Interviewer: The target is 8-oxo-dGTP diphosphatase: MKIIDVAVGVIKRDNQIFISKRADELHQGGLWEFPGGKVEQQETVEQATARELLEEIGIKVLEQSEFMLIEHDYGDKQVRLHIQLIDKFLNEPSGKEGQRTQWVAIENLHLLAFPAANKAIIEKLESVF

The starting antibody Fv, numbered sequentially along each chain, is: VH: QVQLQESGPGLVKPSETLSLTCTVSGFSVSYNSVHWVRQAPGKGLEWLGVIYLEGVTDYNTPFTSRLTISVDTSKNQFSLKLSSVTAADTAVYYCARRTSGWGFHWGQGTLVTVSS VL: EIVLTQSPDFQSVTPKEKVTITCRASQSVKLQLHWYQQKPDQSPKLLIKHASELESGIPSRFSGSGSGTDFTLTINSLEAEDAATYYCQQVYGTERTFGQGTKLEIK

Folding the sequences together gives this model.
């Protein structure tokens, strides 16, 4: 069984969450998502989160917290989503890789289209914030 | 495992600067903040401020003119300096870091008495 | 600044009783409120996070409720070891302020 760890950044400022949509998905009516990527060999989740957020949206993470762990078992592999809350950072986030981005109030996240796997993240955000 | 240890002089004279050190282990200073909280004898908890990566700080408003929090990452040491102290600054001083459970992991605390 | 006001300041309690402590915020902190227990000569210990989530290792007799500006910590069937001072803390703003504390003593 292969285990794949993915770091997912939930970037929060005041009551708003920063979200993105890949450029190709705009063409195909894609879904919103949280920035992130695979945890590489010899990386911690915290290191991967900081690296991916700097690369994708240009922020320097100053603090992060474990928000959720979401596991998916696909038989031949297990995917573990490490959801990290980022509530202190430097720089203004932007789509460094050409993705469309926006800030969305937490209470409005449910109005946007996200992959089904991300709905648990949105529900927890609405329940704790 | 996470450990925080406060140290410094137990007695400081009025009008002088209170100076404390927090030595930490078991976590990366690059991804975690250290907070300072104090508690006057028989009184409640008072949050003083926090330091993040790159020396970025946030201070509780009443302390912004007197408080300096700093870090020496090569030694995993955090420092607190509070200037122009009075008897009202007598307290147990804690350093703390935010844990995966969203609460603080606290040091043991160190008592500082401000007295002539 | 967000001010947290706890009630009561002090309560003398009997074992096995239900105890309720309140915390009122000067403005909404939504669900970003924590509860701590502090016994004499000890560092504070987290009990409840985000208004109602019990911290791992905390007995189930502790519970929290509320949102916005009004919050409650409840101890169902008090035990002697629960004599302590209890603090609420808001983490909604940059300043991580605490309530003034509620001291529980055993009769």
């Amino acid at each position: 069984m292969k285990i794949i760890d993915v770091a997912v950044g939930v970037i929060k400022r005041d009551n708003q969450i920063f979200i993105s949509k890949r450029a190709d998905e705009l063409h195909q009516g894609g879904l919103w998502e949280f920035p992130g990527g695979k945890v590489e060999q010899q990386e911690t989740v915290e290191q991967a989160t900081a690296r991916e957020l700097l690369e994708e949206i240009g922020i320097k993470v100053l603090e992060q917290s474990e928000f959720m762990l979401i596991e998916h078992d696909y038989g031949d592999k297990q995917v573990r989503l490490h959801i990290q809350l980022i509530d202190k950072f430097l720089n203004e986030p932007s789509g460094k890789e050409g993705q469309r981005t926006q800030w969305v109030a937490i209470e409005n996240l449910h109005l946007l289209a996200f992959p089904a796997a991300n709905k648990a993240i949105i529900e927890k955000l609405e329940s704790v914030f | 495992q996470v450990q925080l240890q406060e140290s410094g002089p137990g007695l400081v004279k009025p009008s002088e600067t209170l100076s404390l050190t927090c030595t930490v282990s078991g976590f990366s200073v690059s991804y975690n903040s250290v907070h300072w909280v104090r508690q006057a004898p028989g009184k409640g908890l008072e949050w003083l401020g926090v330091i993040y990566l790159e020396g970025v700080t946030d201070y509780n408003t009443p302390f912004t003119s007197r408080l300096t929090i700093s870090v020496d990452t090569s030694k995993n040491q955090f420092s607190l300096k509070l200037s122009s102290v009075t008897a009202a600054d007598t307290a147990v001083y804690y350093c703390a870091r935010r844990t995966s459970g969203w609460g603080f992991h606290w040091g043991q605390g160190t008592l500082v008495t401000v007295s002539s | 600044e967000i001010v947290l006001t706890q009630s009561p300041d002090f309560q003398s309690v009997t074992p096995k009783e239900k105890v309720t402590i309140t915390c009122r915020a000067s403005q909404s902190v939504k669900l970003q409120l924590h509860w701590y227990q502090q016994k004499p000569d000890q560092s504070p210990k987290l009990l409840i996070k985000h208004a109602s989530e019990l911290e791992s290792g905390i007995p189930s007799r502790f519970s929290g409720s509320g949102s916005g500006t009004d919050f409650t910590l409840t101890i169902n069937s008090l035990e002697a070891e629960d004599a302590a001072t209890y603090y609420c803390q808001q983490v909604y703003g940059t300043e991580r302020t605490f309530g003034q504390g509620t001291k529980l003593e055993i009769k």

Designer: All structures and binding outcomes here are computed predictions, not measurements.

Interviewer: Is the light-chain variant L:p.Gln32Asp a stronger binder?

Designer: No, it's predicted to be weaker. L:Gln32 rests against the target's Phe129, whereas the aspartate cannot be placed reliably. A negative charge may be unwelcome beside that hydrophobic ring.

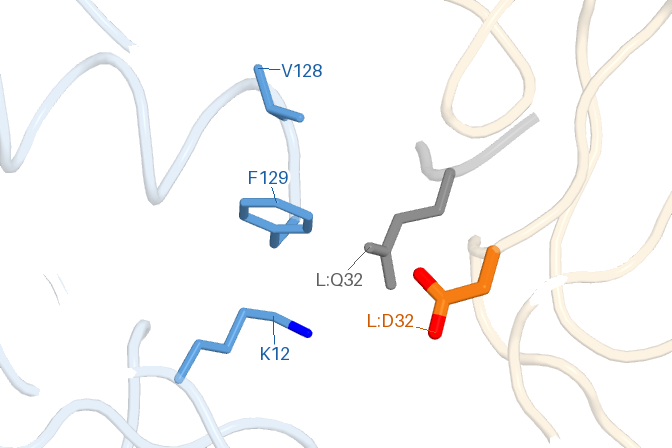
L:p.Gln32Asp with target Val128 and Phe129; close-ups show the old side chain gray, the new orange and target residues blue. Dashes in these pictures mark polar contacts in a single prediction; the discussion ignores those that don't recur across predictions.

Interviewer: In the heavy chain, is H:p.Glu54Tyr likely to strengthen binding?

Designer: Yes, likely by a lot, and it becomes the running best. Tyrosine gives up a salt bridge to target Lys60 but lies against both Lys60 and Leu62. Hydrogen bonds also appear between the H:Leu53 and target Leu62 backbones, and from H:His35 to target Glu63. Covering this patch with a ring seems worth more than pairing charges.

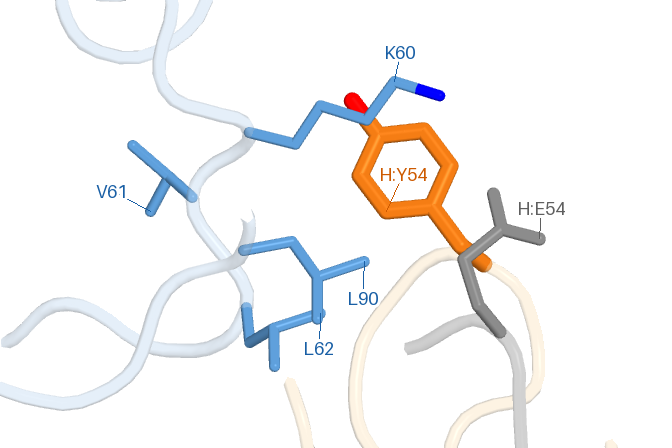
H:p.Glu54Tyr with target Lys60 and Leu62.

Interviewer: Is H:p.Asp58Tyr worse at binding than the running best?

Designer: Yes, it's predicted to be worse. The aspartate only grazes target Lys88, and tyrosine finds no lasting contact. Losing a weak charge attraction may be the cost.

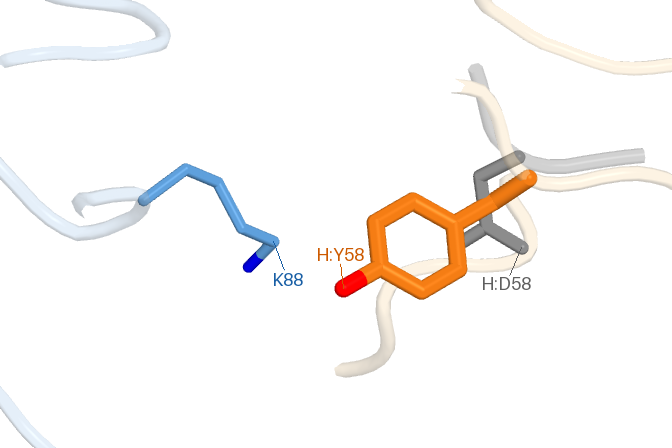
H:p.Asp58Tyr with target Lys88.

Interviewer: Is H:p.Trp102Gln + L:p.Leu31Lys a gain or a loss for binding?

Designer: A predicted gain, so both carry forward. Glutamine keeps tryptophan's contact with target Leu85, while L:Lys31 trades leucine's packing against target Val128 for a hydrogen bond to the Ser127 backbone. H:Arg98 also gains a hydrogen bond to target Ser65. Polar groups may suit this area, but neither substitution can take sole credit.

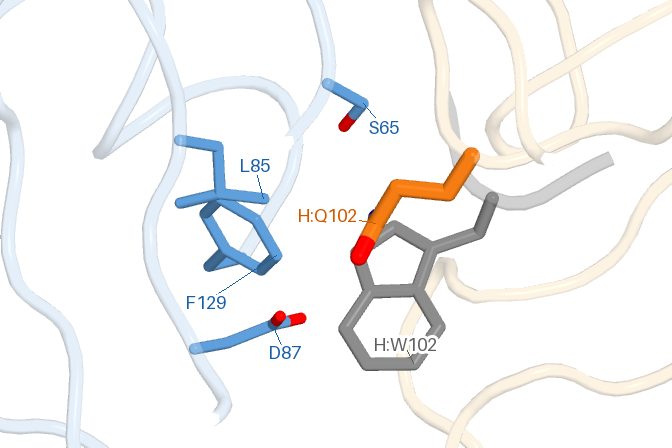
H:p.Trp102Gln with target Leu85 and Asp87.

Interviewer: Is the H:p.Tyr31Asn + H:p.Tyr52Leu + H:p.Thr99Gly variant a stronger binder?

Designer: No, it's modelled as weaker. H:Tyr31 lies against target Gln47 and Ala50, but asparagine merely brushes Gln47. H:Leu52 keeps tyrosine's partners, and H:Gly99 stays peripheral. H:Gly101 gains a backbone hydrogen bond with target Glu66, yet L:Lys31 loses its bond, and H:Arg98 and L:Arg96 approach the target's positive Lys88, possibly adding repulsion.

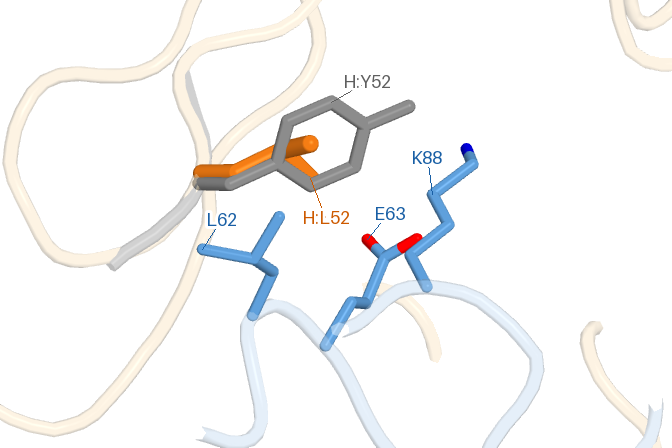
H:p.Tyr52Leu with target Leu62, Glu63 and Lys88.

Interviewer: Is H:p.Asn32His + H:p.Thr99Gly + L:p.Gln32Val likely to strengthen binding?

Designer: Yes, likely, and all three join the running best. Histidine sits against target Glu46, which asparagine hardly reaches. Valine keeps contact with target Phe129 but loses glutamine's hydrogen bond to Val128. Backbone hydrogen bonds form from L:Lys31 to target Val128 and, again alongside H:Gly99, from H:Gly101 to target Glu66. Together these gains apparently outweigh losing H:Arg97's salt bridge to target Glu46 and H:Arg98's contacts with target Ser65.

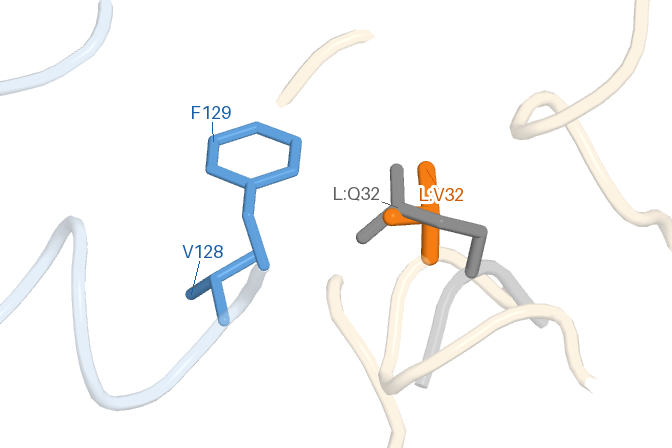
L:p.Gln32Val with target Val128 and Phe129.

Interviewer: Does H:p.Leu53Pro + L:p.Val32Gln + L:p.Thr94Ser bind worse than the running best?

Designer: Yes, according to the prediction. Proline still touches target Leu62, but the backbone hydrogen bond disappears, plausibly because proline has no amide hydrogen. H:His35 also loses its bond to target Glu63. L:Gln32 regains its bond to target Val128, and neither L:Thr94 nor its replacement makes steady contact. Proline is my suspect, though it isn't tested alone.

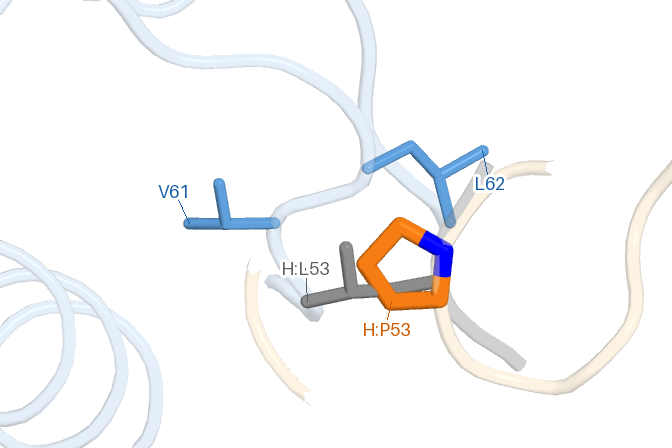
H:p.Leu53Pro with target Val61 and Leu62.

Interviewer: In your view, is H:p.Ser100Asp a gain or a loss?

Designer: A predicted loss. Serine skims target Glu66, while aspartate puts a like charge beside it, suggesting repulsion. The hydrogen bond that H:Gln102 makes to target Asp87 in the running best also goes.

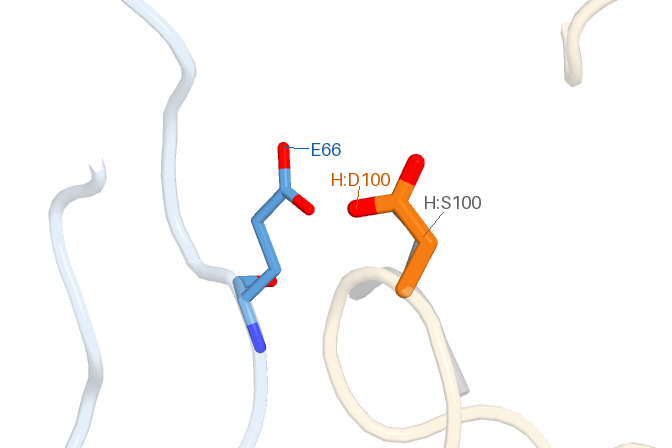
H:p.Ser100Asp with target Glu66.

Interviewer: Is the H:p.His32Asp + H:p.Leu53Phe + H:p.Arg98Tyr design a stronger binder?

Designer: No, it's predicted to be far weaker. Aspartate loses histidine's contact with target Glu46, perhaps through repulsion. Tyrosine touches target Glu63 and Ser65 but forfeits arginine's salt bridges to Glu63 and Asp87. Phenylalanine preserves leucine's contacts with target Leu62. Making the binder more negative opposite an acidic surface is a plausible cause.

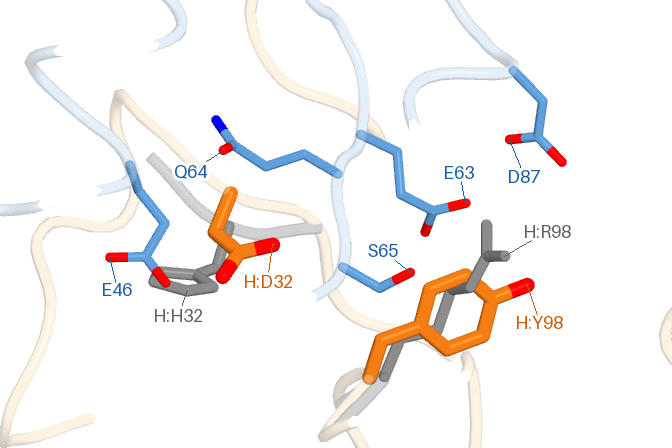
H:p.His32Asp + H:p.Arg98Tyr with target Glu46, Glu63 and Asp87.

Interviewer: Is H:p.Tyr31Asn + H:p.Tyr52Leu likely to strengthen binding?

Designer: No, it probably weakens it. Asparagine still meets target Gln47, and leucine still meets target Leu62, Glu63 and Lys88, so the contacts don't explain the loss. One or both rings may simply cover the surface better.

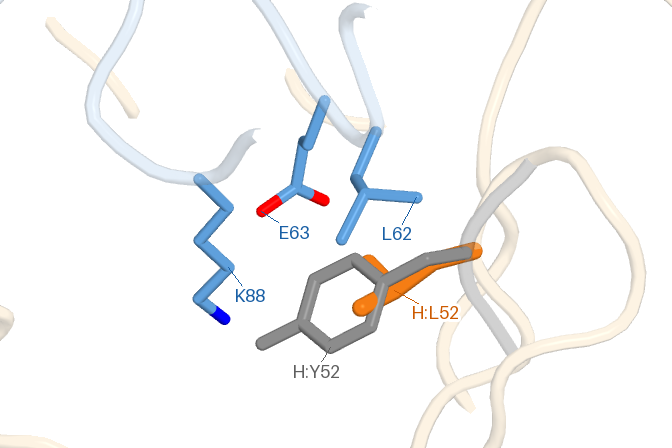
H:p.Tyr52Leu with target Leu62, Glu63 and Lys88.

Interviewer: Is H:p.Tyr31Trp + H:p.Arg98Tyr + L:p.Arg96Tyr worse at binding than the running best?

Designer: No, they're predicted to be comparable, and the running best stays. The arginines' salt bridges vanish, but H:Tyr98 spreads over target Glu63, Gln64 and Ser65, and H:Trp31 reaches target Ala50 as well as Gln47. L:Tyr96 only grazes target Glu63. Added packing may offset the lost charge pairs, so H:Arg98 appears replaceable in this combination.

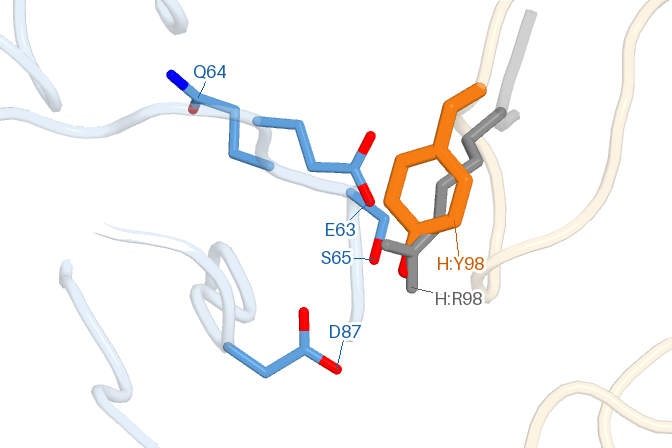
H:p.Arg98Tyr with target Glu63, Gln64, Ser65 and Asp87.

Interviewer: Would you call H:p.Gln102Phe a gain or a loss?

Designer: A computed loss. The ring keeps contact with target Leu85 and adds Ser65 and Phe129, but cannot make glutamine's hydrogen bond to target Asp87. Here a polar partner seems more valuable than extra packing.

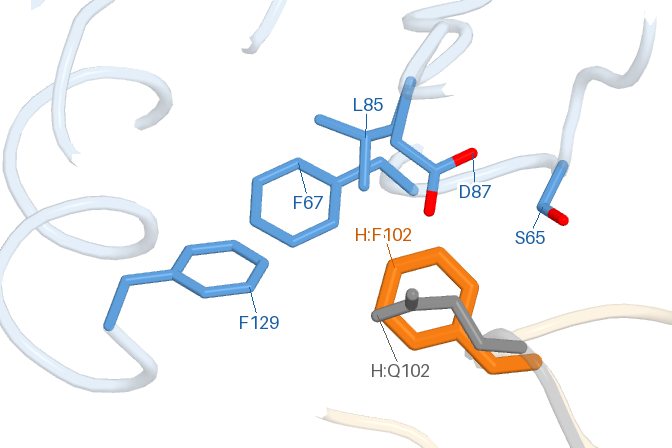
H:p.Gln102Phe with target Ser65, Leu85, Asp87 and Phe129.

Interviewer: Is the H:p.Ser33Ala variant a stronger binder?

Designer: No, it's expected to bind about as well, and serine stays. Alanine still fits against target Glu63 without serine's hydrogen bond. That bond looks dispensable, perhaps because the glutamate has other polar partners.

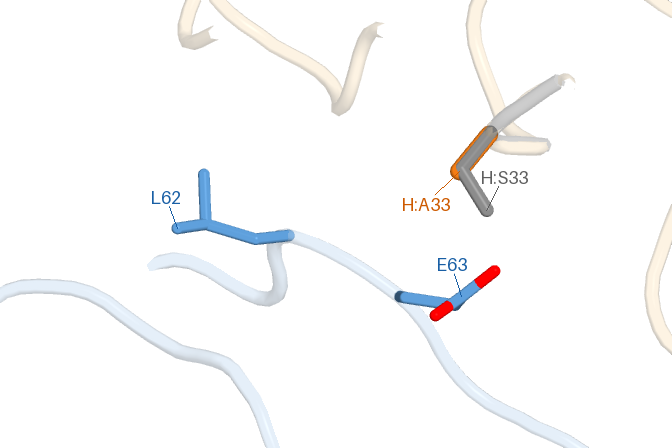
H:p.Ser33Ala with target Leu62 and Glu63.

Interviewer: Is H:p.Gly101His + L:p.Lys30Ser likely to strengthen binding?

Designer: No, it probably weakens it greatly. Histidine loses glycine's backbone hydrogen bond with target Glu66, and neighbouring H:Gln102 lets go of target Leu85 and Asp87. Serine still touches target Phe129 but lacks lysine's bond to its backbone. The heavy-chain loop may need glycine's small size or flexibility, though either substitution could contribute.

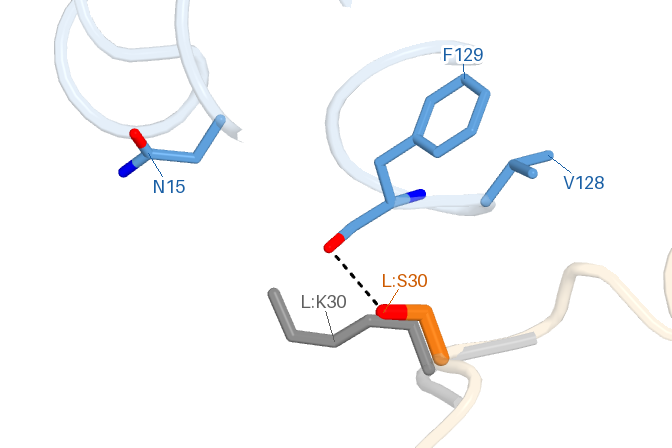
L:p.Lys30Ser with target Asn15, Val128 and Phe129.

Interviewer: Does H:p.Tyr52Leu + L:p.Val91Tyr bind worse than the running best?

Designer: Yes, it's modelled as worse. Leucine keeps the same target partners, and L:Tyr91 adds a hydrogen bond to target Glu63 where valine has no stable contact, so the contacts leave this unexplained. Every design with H:Leu52 loses, although it never appears alone.

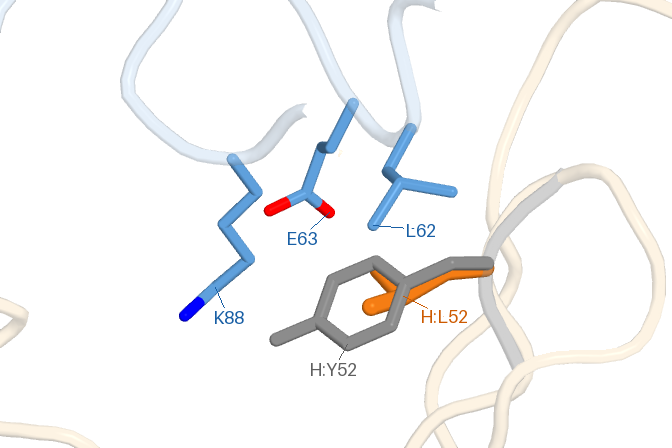
H:p.Tyr52Leu with target Leu62, Glu63 and Lys88.

Interviewer: Which design is best overall?

Designer: The one carrying H:p.Asn32His + H:p.Glu54Tyr + H:p.Thr99Gly + H:p.Trp102Gln + L:p.Leu31Lys + L:p.Gln32Val. It is predicted to bind far better than the start, with a confidently modelled interface.

Its sequence is: VH: QVQLQESGPGLVKPSETLSLTCTVSGFSVSYHSVHWVRQAPGKGLEWLGVIYLYGVTDYNTPFTSRLTISVDTSKNQFSLKLSSVTAADTAVYYCARRGSGQGFHWGQGTLVTVSS VL: EIVLTQSPDFQSVTPKEKVTITCRASQSVKKVLHWYQQKPDQSPKLLIKHASELESGIPSRFSGSGSGTDFTLTINSLEAEDAATYYCQQVYGTERTFGQGTKLEIK

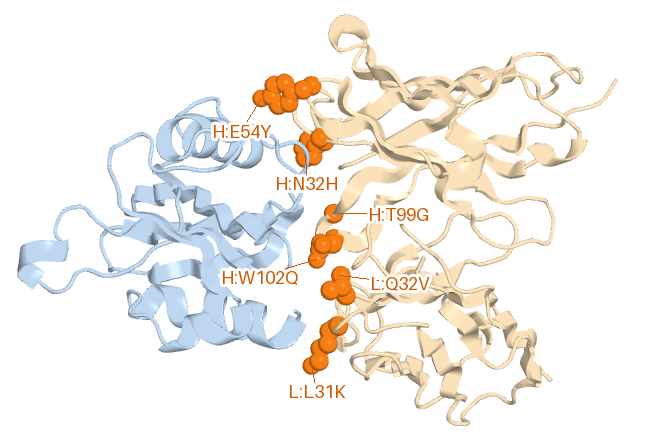
The final complex, with the target pale blue, the binder pale orange and side chains that differ from the start as orange spheres.

Interviewer: What does this target want from a binder?

Designer: The predictions favor aromatic cover around target Lys60 and Leu62, most clearly from H:Tyr54 and probably from H:Tyr52. The target's acids take polar or positive partners: H:His32 at Glu46; H:His35, H:Arg98 and L:Arg96 at Glu63; and H:Arg98 and H:Gln102 at Asp87. Exchanging those arginines for more aromatic packing only breaks even.

They also favor hydrogen bonds to the target's backbone, from H:Leu53 to Leu62, H:Gly101 to Glu66, L:Lys31 to Val128 and L:Lys30 to Phe129, with nonpolar L:Val32 alongside. They argue against aspartate in place of H:Ser100 or L:Val32, and against a ring replacing H:Asp58 or H:Gln102. Less certainly, since the evidence comes from combined substitutions, they disfavor proline at H:53 and bulk at H:101.